The binder covered a mostly helical surface of the putative pterin-4-alpha-carbinolamine dehydratase from Paracoccus, where a tryptophan and several leucines lay among arginines, glutamines and the N-terminal segment.

Target sequence: MTDRSKDKIVEGAPALLPDELRRALADLPDWRLAEDGKSICREWRFKNFRRAAQLANLAAWQAEAAGHHPDIAFGWGHARVTYATHSAGGVTMNDLIMAARLDTALG

Starting nanobody (VHH): QLQLVESGGGLVQAGGSLRLSCTASGSTNLMGWFRQGPGKEREFVAVIYRKNGATYYVDSVKGRFTISRDNAKNTLYLQMNSLKSEDTAVYYCAAVAASPTDIDIYWGKGTRVTVSS

The two are predicted to dock like this:
């Protein structure tokens, strides 16, 4: 299993080819590919709003540390974090790195 | 409840060094430093991950600041070398507990660093 959390964010990284993406997502079992193939996301369920907001705060911390930012949605009892690289038109290694870093922060 | 206690702030001449410490009341998955300078928003400075030891820094401090941790003491350090007036700020320790059910970010009350020219 490759630990991508240590890899460096690289500006201008291209969108991954489908086979590359499928293989990389095997190492990120809690993350799923969007139907259009252009983003990855992970969802959480919580008891309340406060916990969902704290998940969002943690994702924001990782985004600021890396300079690569997700879309974050949360409400009472749920949170979703979505990584995509719009300038590349899909999922790049940077998105996979960020997913791995968030997973590492969560333990 | 994870508690964080910072120390090591003070007044230092430009070009000098300071070492900040932050002791956590328990194990953490993630520890880091933020700072808030006069009239500025709080900004990320550095982070260290417990699991793999990875570290990341804001560009303005790379090569000058070193983050490290002593897991046996639950203590985080920030070695600040070659200090500049723009490093003047309140420095905050932040951490996430080593717990699958506790994802809160805990904050210290901050320690003030003033860099004089």
């Amino acid at each position: 299993m490759t630990d991508r959390s240590k890899d460096k964010i690289v500006e201008g990284a291209p969108a991954l080819l489908p086979d590359e993406l499928r293989r990389a997502l095997a190492d990120l079992p809690d993350w799923r590919l969007a139907e259009d193939g252009k983003s990855i996301c992970r969802e959480w369920r919580f008891k309340n709003f406060r916990r969902a907001a704290q998940l969002a705060n943690l994702a924001a911390w990782q985004a600021e540390a890396a300079g690569h930012h997700p879309d974050i949605a949360f409400g009472w009892g749920h949170a979703r974090v979505t990584y995509a690289t719009h300038s590349a038109g899909g999922v790049t290694m940077n998105d996979l790195i960020m997913a791995a870093r968030l997973d590492t922060a969560l333990g | 409840q994870l508690q964080l206690v910072e120390s090591g702030g003070g007044l230092v001449q430009a070009g000098g060094s300071l070492r900040l410490s932050c002791t956590a009341s328990g194990s953490t998955n993630l520890m880091g430093w933020f700072r808030q300078g006069p009239g500025k928003e709080r900004e990320f400075v550095a982070v260290i991950y417990r699991k793999n030891g990875a570290t990341y820094y804001v560009d303005s401090v790379k090569g000058r600041f070193t983050i490290s941790r002593d897991n046996a003491k639950n203590t985080l350090y920030l070695q600040m070398n070659s200090l500049k007036s723009e490093d003047t700020a309140v420095y905050y320790c932040a951490a996430v507990a080593a717990s699958p059910t506790d994802i809160d970010i805990y904050w210290g009350k901050g320690t003030r660093v003033t860099v004089s020219s």

All structures and changes in binding were computed, not measured. Numbering is sequential along each chain rather than by an antibody scheme, and residues are the binder's unless marked as the target's. Each variant was built on, and compared with, the best design so far, called the reference.

## Variant 1

The replacements p.Tyr56His/p.Ile105Trp altered a tyrosine hydrogen-bonded to target Ser5 and Arg101 and an isoleucine resting on target Asn57 and Trp61. The variant came out behind in the prediction. His56 kept the tyrosine's contacts, while Trp105 met target Leu58 and Trp61. Asp104 lost its salt bridge to target Arg50, perhaps displaced by its bulkier neighbour.

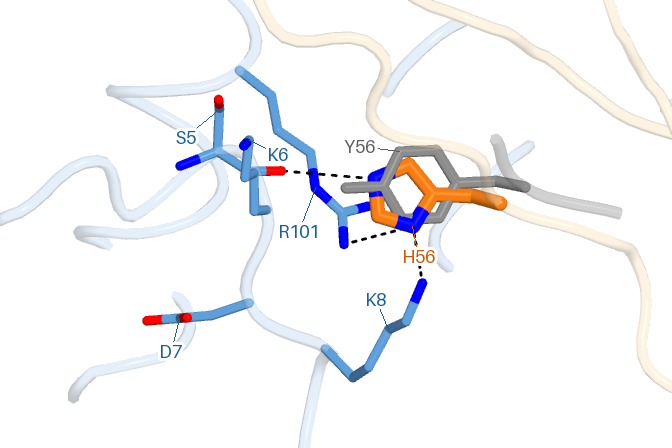
The p.Tyr56His site, with the old side chain gray, the new one orange, and target residues including Ser5 and Arg101 blue. In every panel, a dashed line is a polar contact in that particular model; only those that persist from model to model count as bonds in the text.

## Variant 2

Before p.Asn52Ser/p.Tyr56Ile/p.Asp104Ser, Asn52 hydrogen-bonded to target Asp3, Ser5 and Lys6, Tyr56 to target Ser5 and Arg101, and Asp104 paired with target Arg50. In the prediction, this combination came out behind. Of those bonds, only the backbone bond to target Lys6 survived. New ones, including Ser104 to target Gln54, apparently did not compensate.

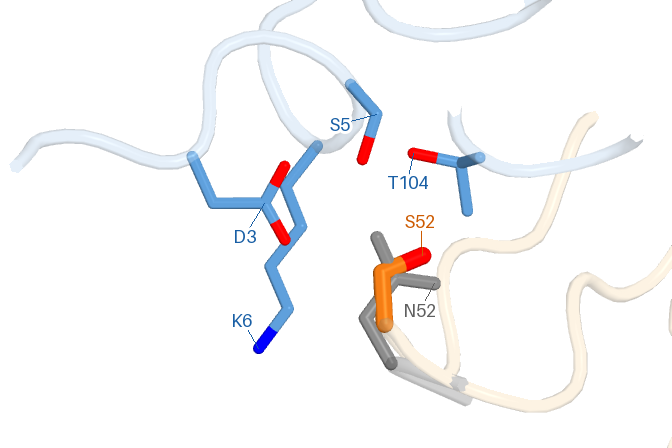
The p.Asn52Ser site beside target Asp3, Ser5 and Lys6.

## Variant 3

In p.Asn29Asp/p.Val96Ile, the old asparagine had grazed the target's last three residues, and the valine target Leu58, Trp61 and Ala105. The pair came out far behind in the prediction. No reliable pose emerged, so contacts could not explain the loss.

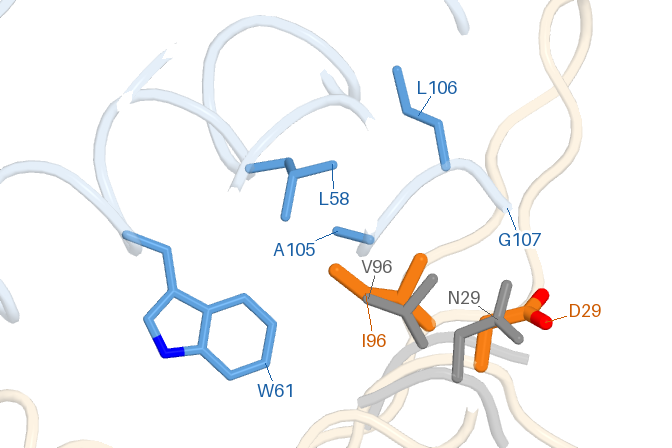
The p.Val96Ile/p.Asn29Asp sites near target Leu58, Trp61 and Ala105.

## Variant 4

The set p.Tyr49Phe/p.Asn52Ser/p.Ile105Leu changed residues that had contacted, respectively, target Gln62, Thr104 and Ala105, the target's N-terminal segment, and target Asn57 and Trp61. The prediction placed it far behind, without a dependable pose. Phenylalanine lacks the hydroxyl needed for the hydrogen bond to target Gln62, which may have contributed.

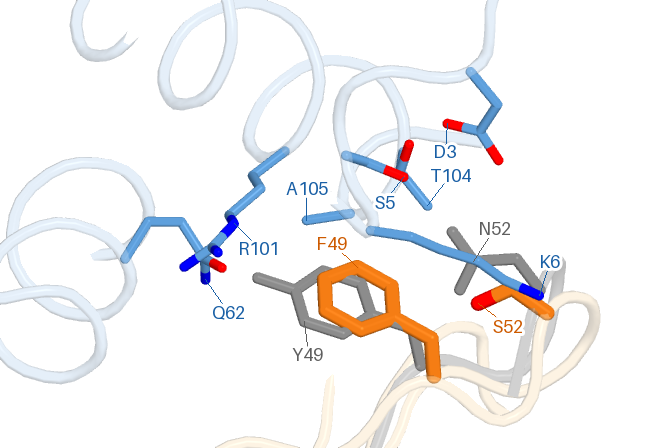
The p.Tyr49Phe/p.Asn52Ser sites, laid onto the earlier design's pose, with target Ser5, Lys6 and Gln62.

## Variant 5

Here p.Leu30Ala/p.Tyr49Phe/p.Ile105Leu repeated two of those replacements and shortened a leucine lying against target Trp61. This variant came out far behind in the prediction and could not be placed reliably. Reduced nonpolar cover of the tryptophan was a possible cause, as were the two shared replacements.

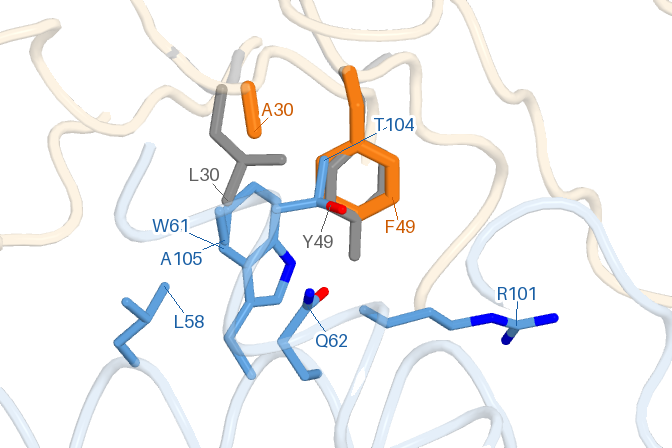
The p.Tyr49Phe/p.Leu30Ala sites with target Trp61 and Gln62.

## Variant 6

Before p.Thr101Asn/p.Asp104Glu, Thr101 made a backbone hydrogen bond to target Arg51, and Asp104 a salt bridge to target Arg50. The variant came out ahead in the prediction, and both replacements were carried forward. Asn101 only brushed target Arg45 and Phe46, but Glu104 paired with both arginines, probably through its longer reach. Val96, Ala98 and Asp102 also gained packing, although Leu30 left target Trp61. Neither replacement was tested alone.

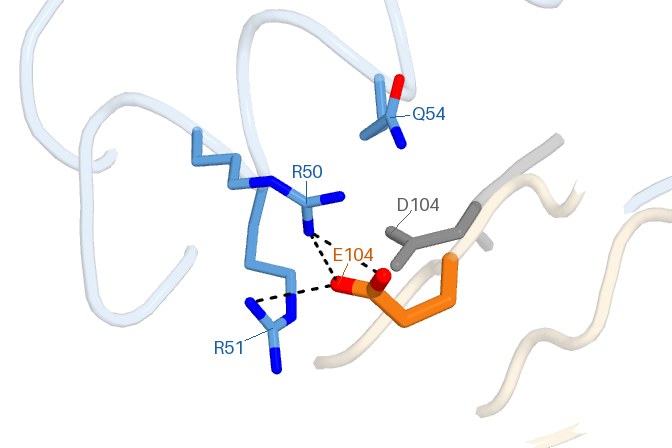
The p.Asp104Glu site with target Arg50, Arg51 and Gln54.

## Variant 7

The pair p.Lys51His/p.Ala98Ile replaced a lysine lying on target Thr104 and Gly107 and an alanine against target Leu106. It came out far behind the new reference in the prediction. Isoleucine may have been too bulky there, but no trustworthy pose was available to check this.

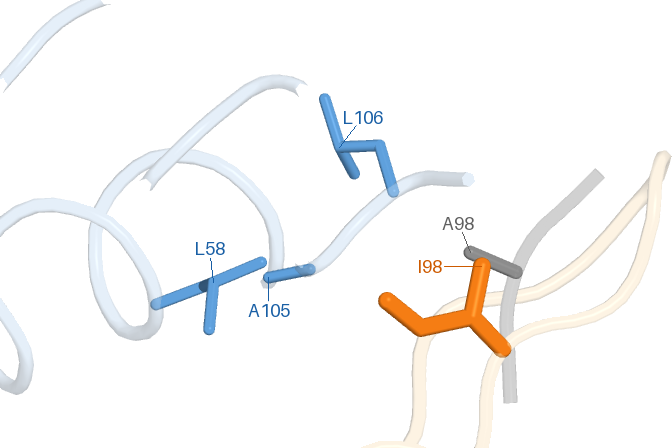
The p.Ala98Ile site near target Leu58 and Leu106.

## Variant 8

With p.Asn29Leu/p.Glu104Tyr, the changes fell on a light contact with the target's C-terminus and on the salt bridges to target Arg50 and Arg51. The prediction left this variant far behind, its pose uncertain. Removing the negative charge facing two arginines was a plausible cause.

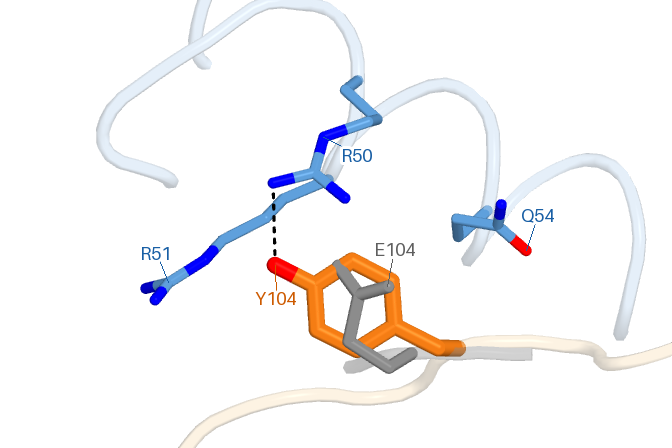
The p.Glu104Tyr site with target Arg50 and Arg51.

## Variant 9

Before p.Leu30Met/p.Arg50Val, Leu30 rested on target Ala105, and the binder's Arg50 had no stable target contact. The pair came out ahead in the prediction and became the reference. Met30 lay against target Leu58 and Trp61, Phe44 gained target Glu64, and Tyr49 gained target Arg101. Flexible methionine may have fitted the nonpolar patch better, although Val50, still without a partner, could have helped indirectly.

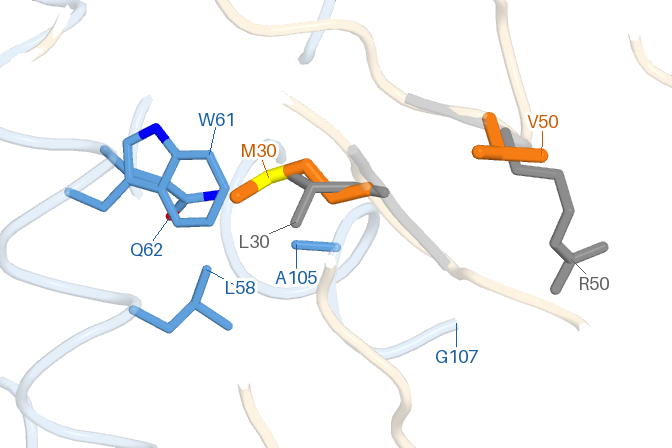
The p.Leu30Met/p.Arg50Val sites with target Leu58, Trp61 and Ala105.

## Variant 10

In p.Met30Leu/p.Ala54Thr/p.Ile105Leu, the methionine had covered target Leu58 and Trp61, the alanine had grazed target Lys6, and the isoleucine had met target Gln54, Asn57 and Leu58. The result was far behind in the prediction. Neither new leucine packed against target Leu58, suggesting that side-chain shape mattered as well as hydrophobicity. Thr54 made only faint contacts.

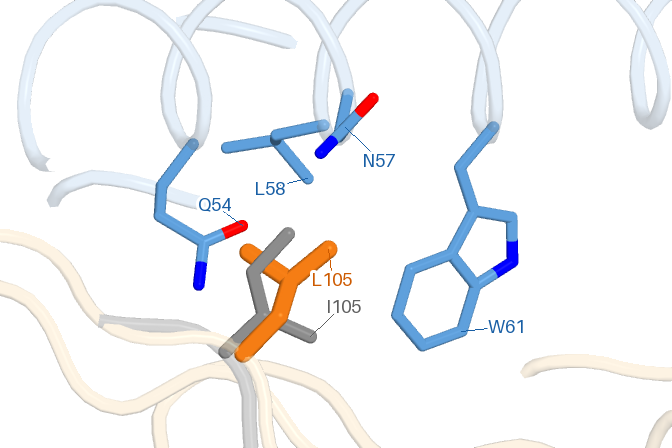
The p.Ile105Leu site with target Gln54, Asn57 and Leu58.

## Variant 11

The replacements p.Val96Leu/p.Ile105Ala enlarged a residue touching target Leu58 and Trp61 and shrank one touching target Gln54, Asn57 and Leu58. They came out far behind in the prediction. No pose was credible, so disturbed packing around target Leu58 remained a conjecture.

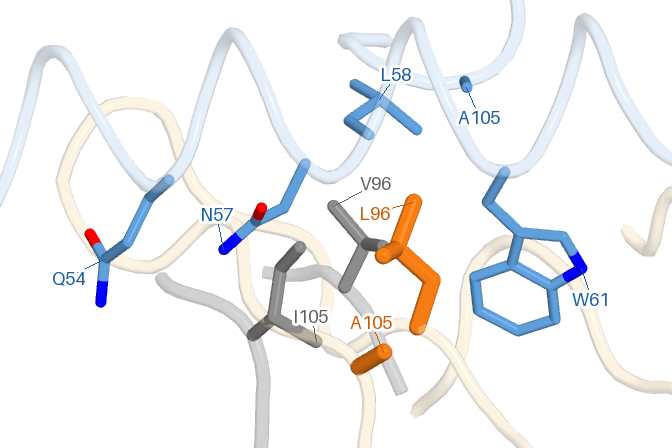
The p.Val96Leu/p.Ile105Ala sites with target Asn57, Leu58 and Trp61.

## Variant 12

Before p.Met31Ile/p.Tyr49Ser/p.Asp102Gln, Met31 skimmed target Trp61, Tyr49 bonded to target Gln62 while covering target Arg101, Thr104 and Ala105, and Asp102 paired with target Arg51. In the prediction, the variant came out far behind. Ile31 had no stable contact, Ser49 scarcely reached target Thr104, and Gln102 kept its packing but not the salt bridge. Met30 also left its patch, so the cost was probably spread over several sites.

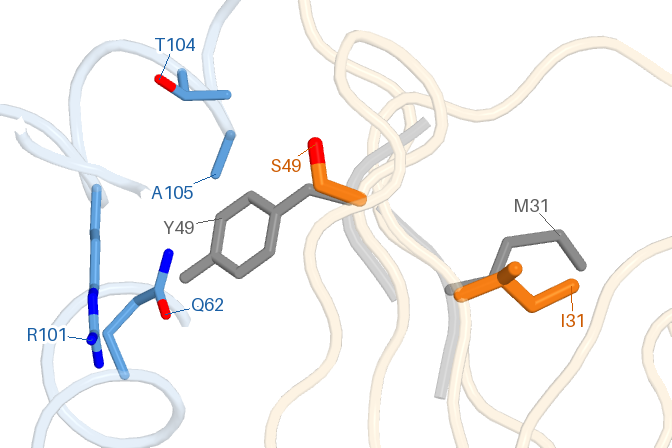
The p.Tyr49Ser/p.Met31Ile sites with target Gln62, Arg101 and Thr104.

## Variant 13

The pair p.Tyr56Arg/p.Ser99Glu changed the tyrosine bonded to target Ser5 and Arg101 and a serine without a stable partner. It came out behind in the prediction. Arg56 hydrogen-bonded to the backbone of target Ser5, Lys6 and Asp7 but sat close to target Arg101, where charge repulsion may have outweighed those bonds. Glu99 found no lasting contact.

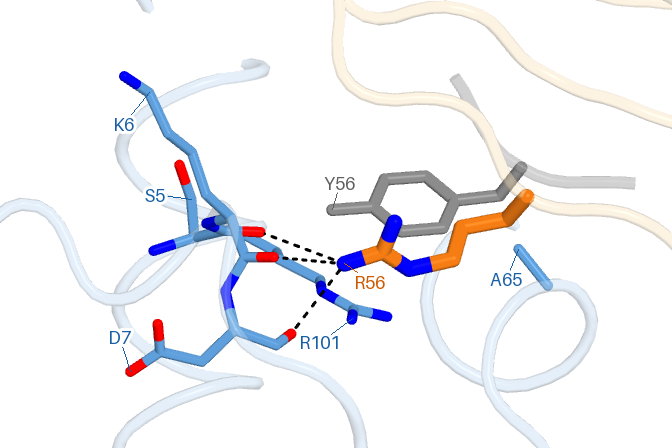
The p.Tyr56Arg site with target Ser5, Lys6, Asp7 and Arg101.

## Variant 14

In p.Gly32Trp/p.Asn101Ser, both old residues had made only glancing contacts, Gly32 with target Trp61 and Asn101 with target Arg45 and Phe46. The prediction put the variant far behind. Trp32 reached target Leu58 and Ser101 made a backbone bond to target Arg51, but Met30 and Phe44 both lost target Trp61. The large ring probably crowded the existing packing.

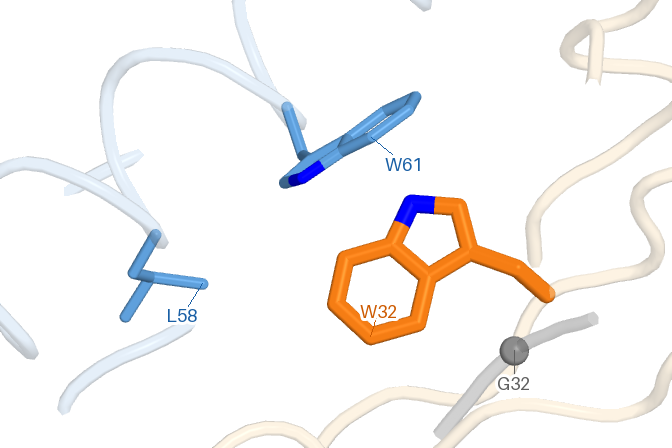
The p.Gly32Trp site with target Leu58 and Trp61.

## Variant 15

The replacements p.Met30Leu/p.Tyr49Phe revisited the methionine on target Leu58 and Trp61 and the tyrosine bonded to target Gln62. Together they came out behind in the prediction. Phe49 kept the ring's packing without the hydrogen bond, and Leu30 retained only target Trp61. Either loss could have contributed.

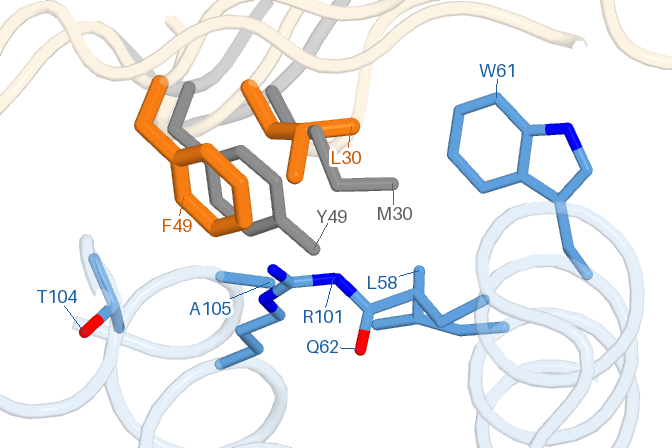
The p.Tyr49Phe/p.Met30Leu sites with target Leu58, Trp61 and Gln62.

## Variant 16

Before p.Ala97Lys/p.Ser99Trp/p.Ile103Val, Ala97 and Ser99 lacked stable target contacts, while Ile103 lay against target Phe46, Gln54, Leu55 and Leu58. This variant came out ahead in the prediction, and all three replacements were kept. Val103 exchanged target Leu58 for target Leu106, and Glu104 gained packing against target Gln54. Lys97 and Trp99 found no steady partners, so the contacts did not clearly explain the gain.

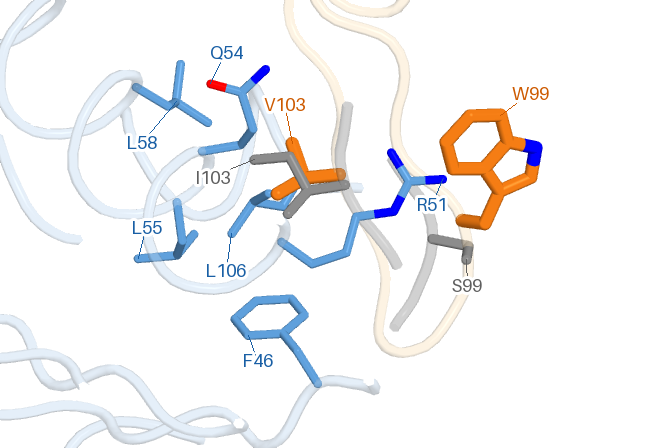
The p.Ile103Val/p.Ser99Trp sites with target Phe46, Gln54, Leu55 and Leu106.

## The resulting design

Variant 16 was the best overall and came out far ahead of the starting design in the prediction. It carried p.Leu30Met/p.Arg50Val/p.Ala97Lys/p.Ser99Trp/p.Thr101Asn/p.Ile103Val/p.Asp104Glu, and its interface was modelled with confidence.

Final sequence: QLQLVESGGGLVQAGGSLRLSCTASGSTNMMGWFRQGPGKEREFVAVIYVKNGATYYVDSVKGRFTISRDNAKNTLYLQMNSLKSEDTAVYYCAAVKAWPNDVEIYWGKGTRVTVSS

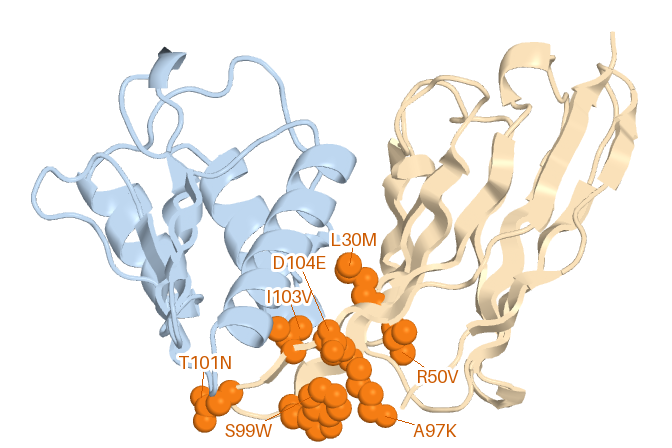
The whole final complex, with the target pale blue, the binder pale orange and side chains that differ from the start as orange spheres.

## What the predictions favored

At the centre, the predictions favored close nonpolar packing. Met30 and Val96 spanned target Leu58 and Trp61, while Phe34, Phe44, Val47 and Ala94 surrounded the tryptophan. Branched Val103 and Ile105 extended this cover toward target Phe46, Leu55 and Asn57.

Around that core, they favored acidic residues facing target Arg50 and Arg51, namely Asp102 and a glutamate at 104 long enough to reach both. Tyrosines at 49 and 56 combined ring packing with hydrogen bonds to target Gln62 and Arg101, and Asn52 held the target's N-terminal segment.

The predictions argued against removing those acids or tyrosine hydroxyls, placing a positive charge beside target Arg101, adding bulk at 32, 96 or 98, or replacing Ile105. Because every variant combined replacements, these preferences for individual positions remained inferences.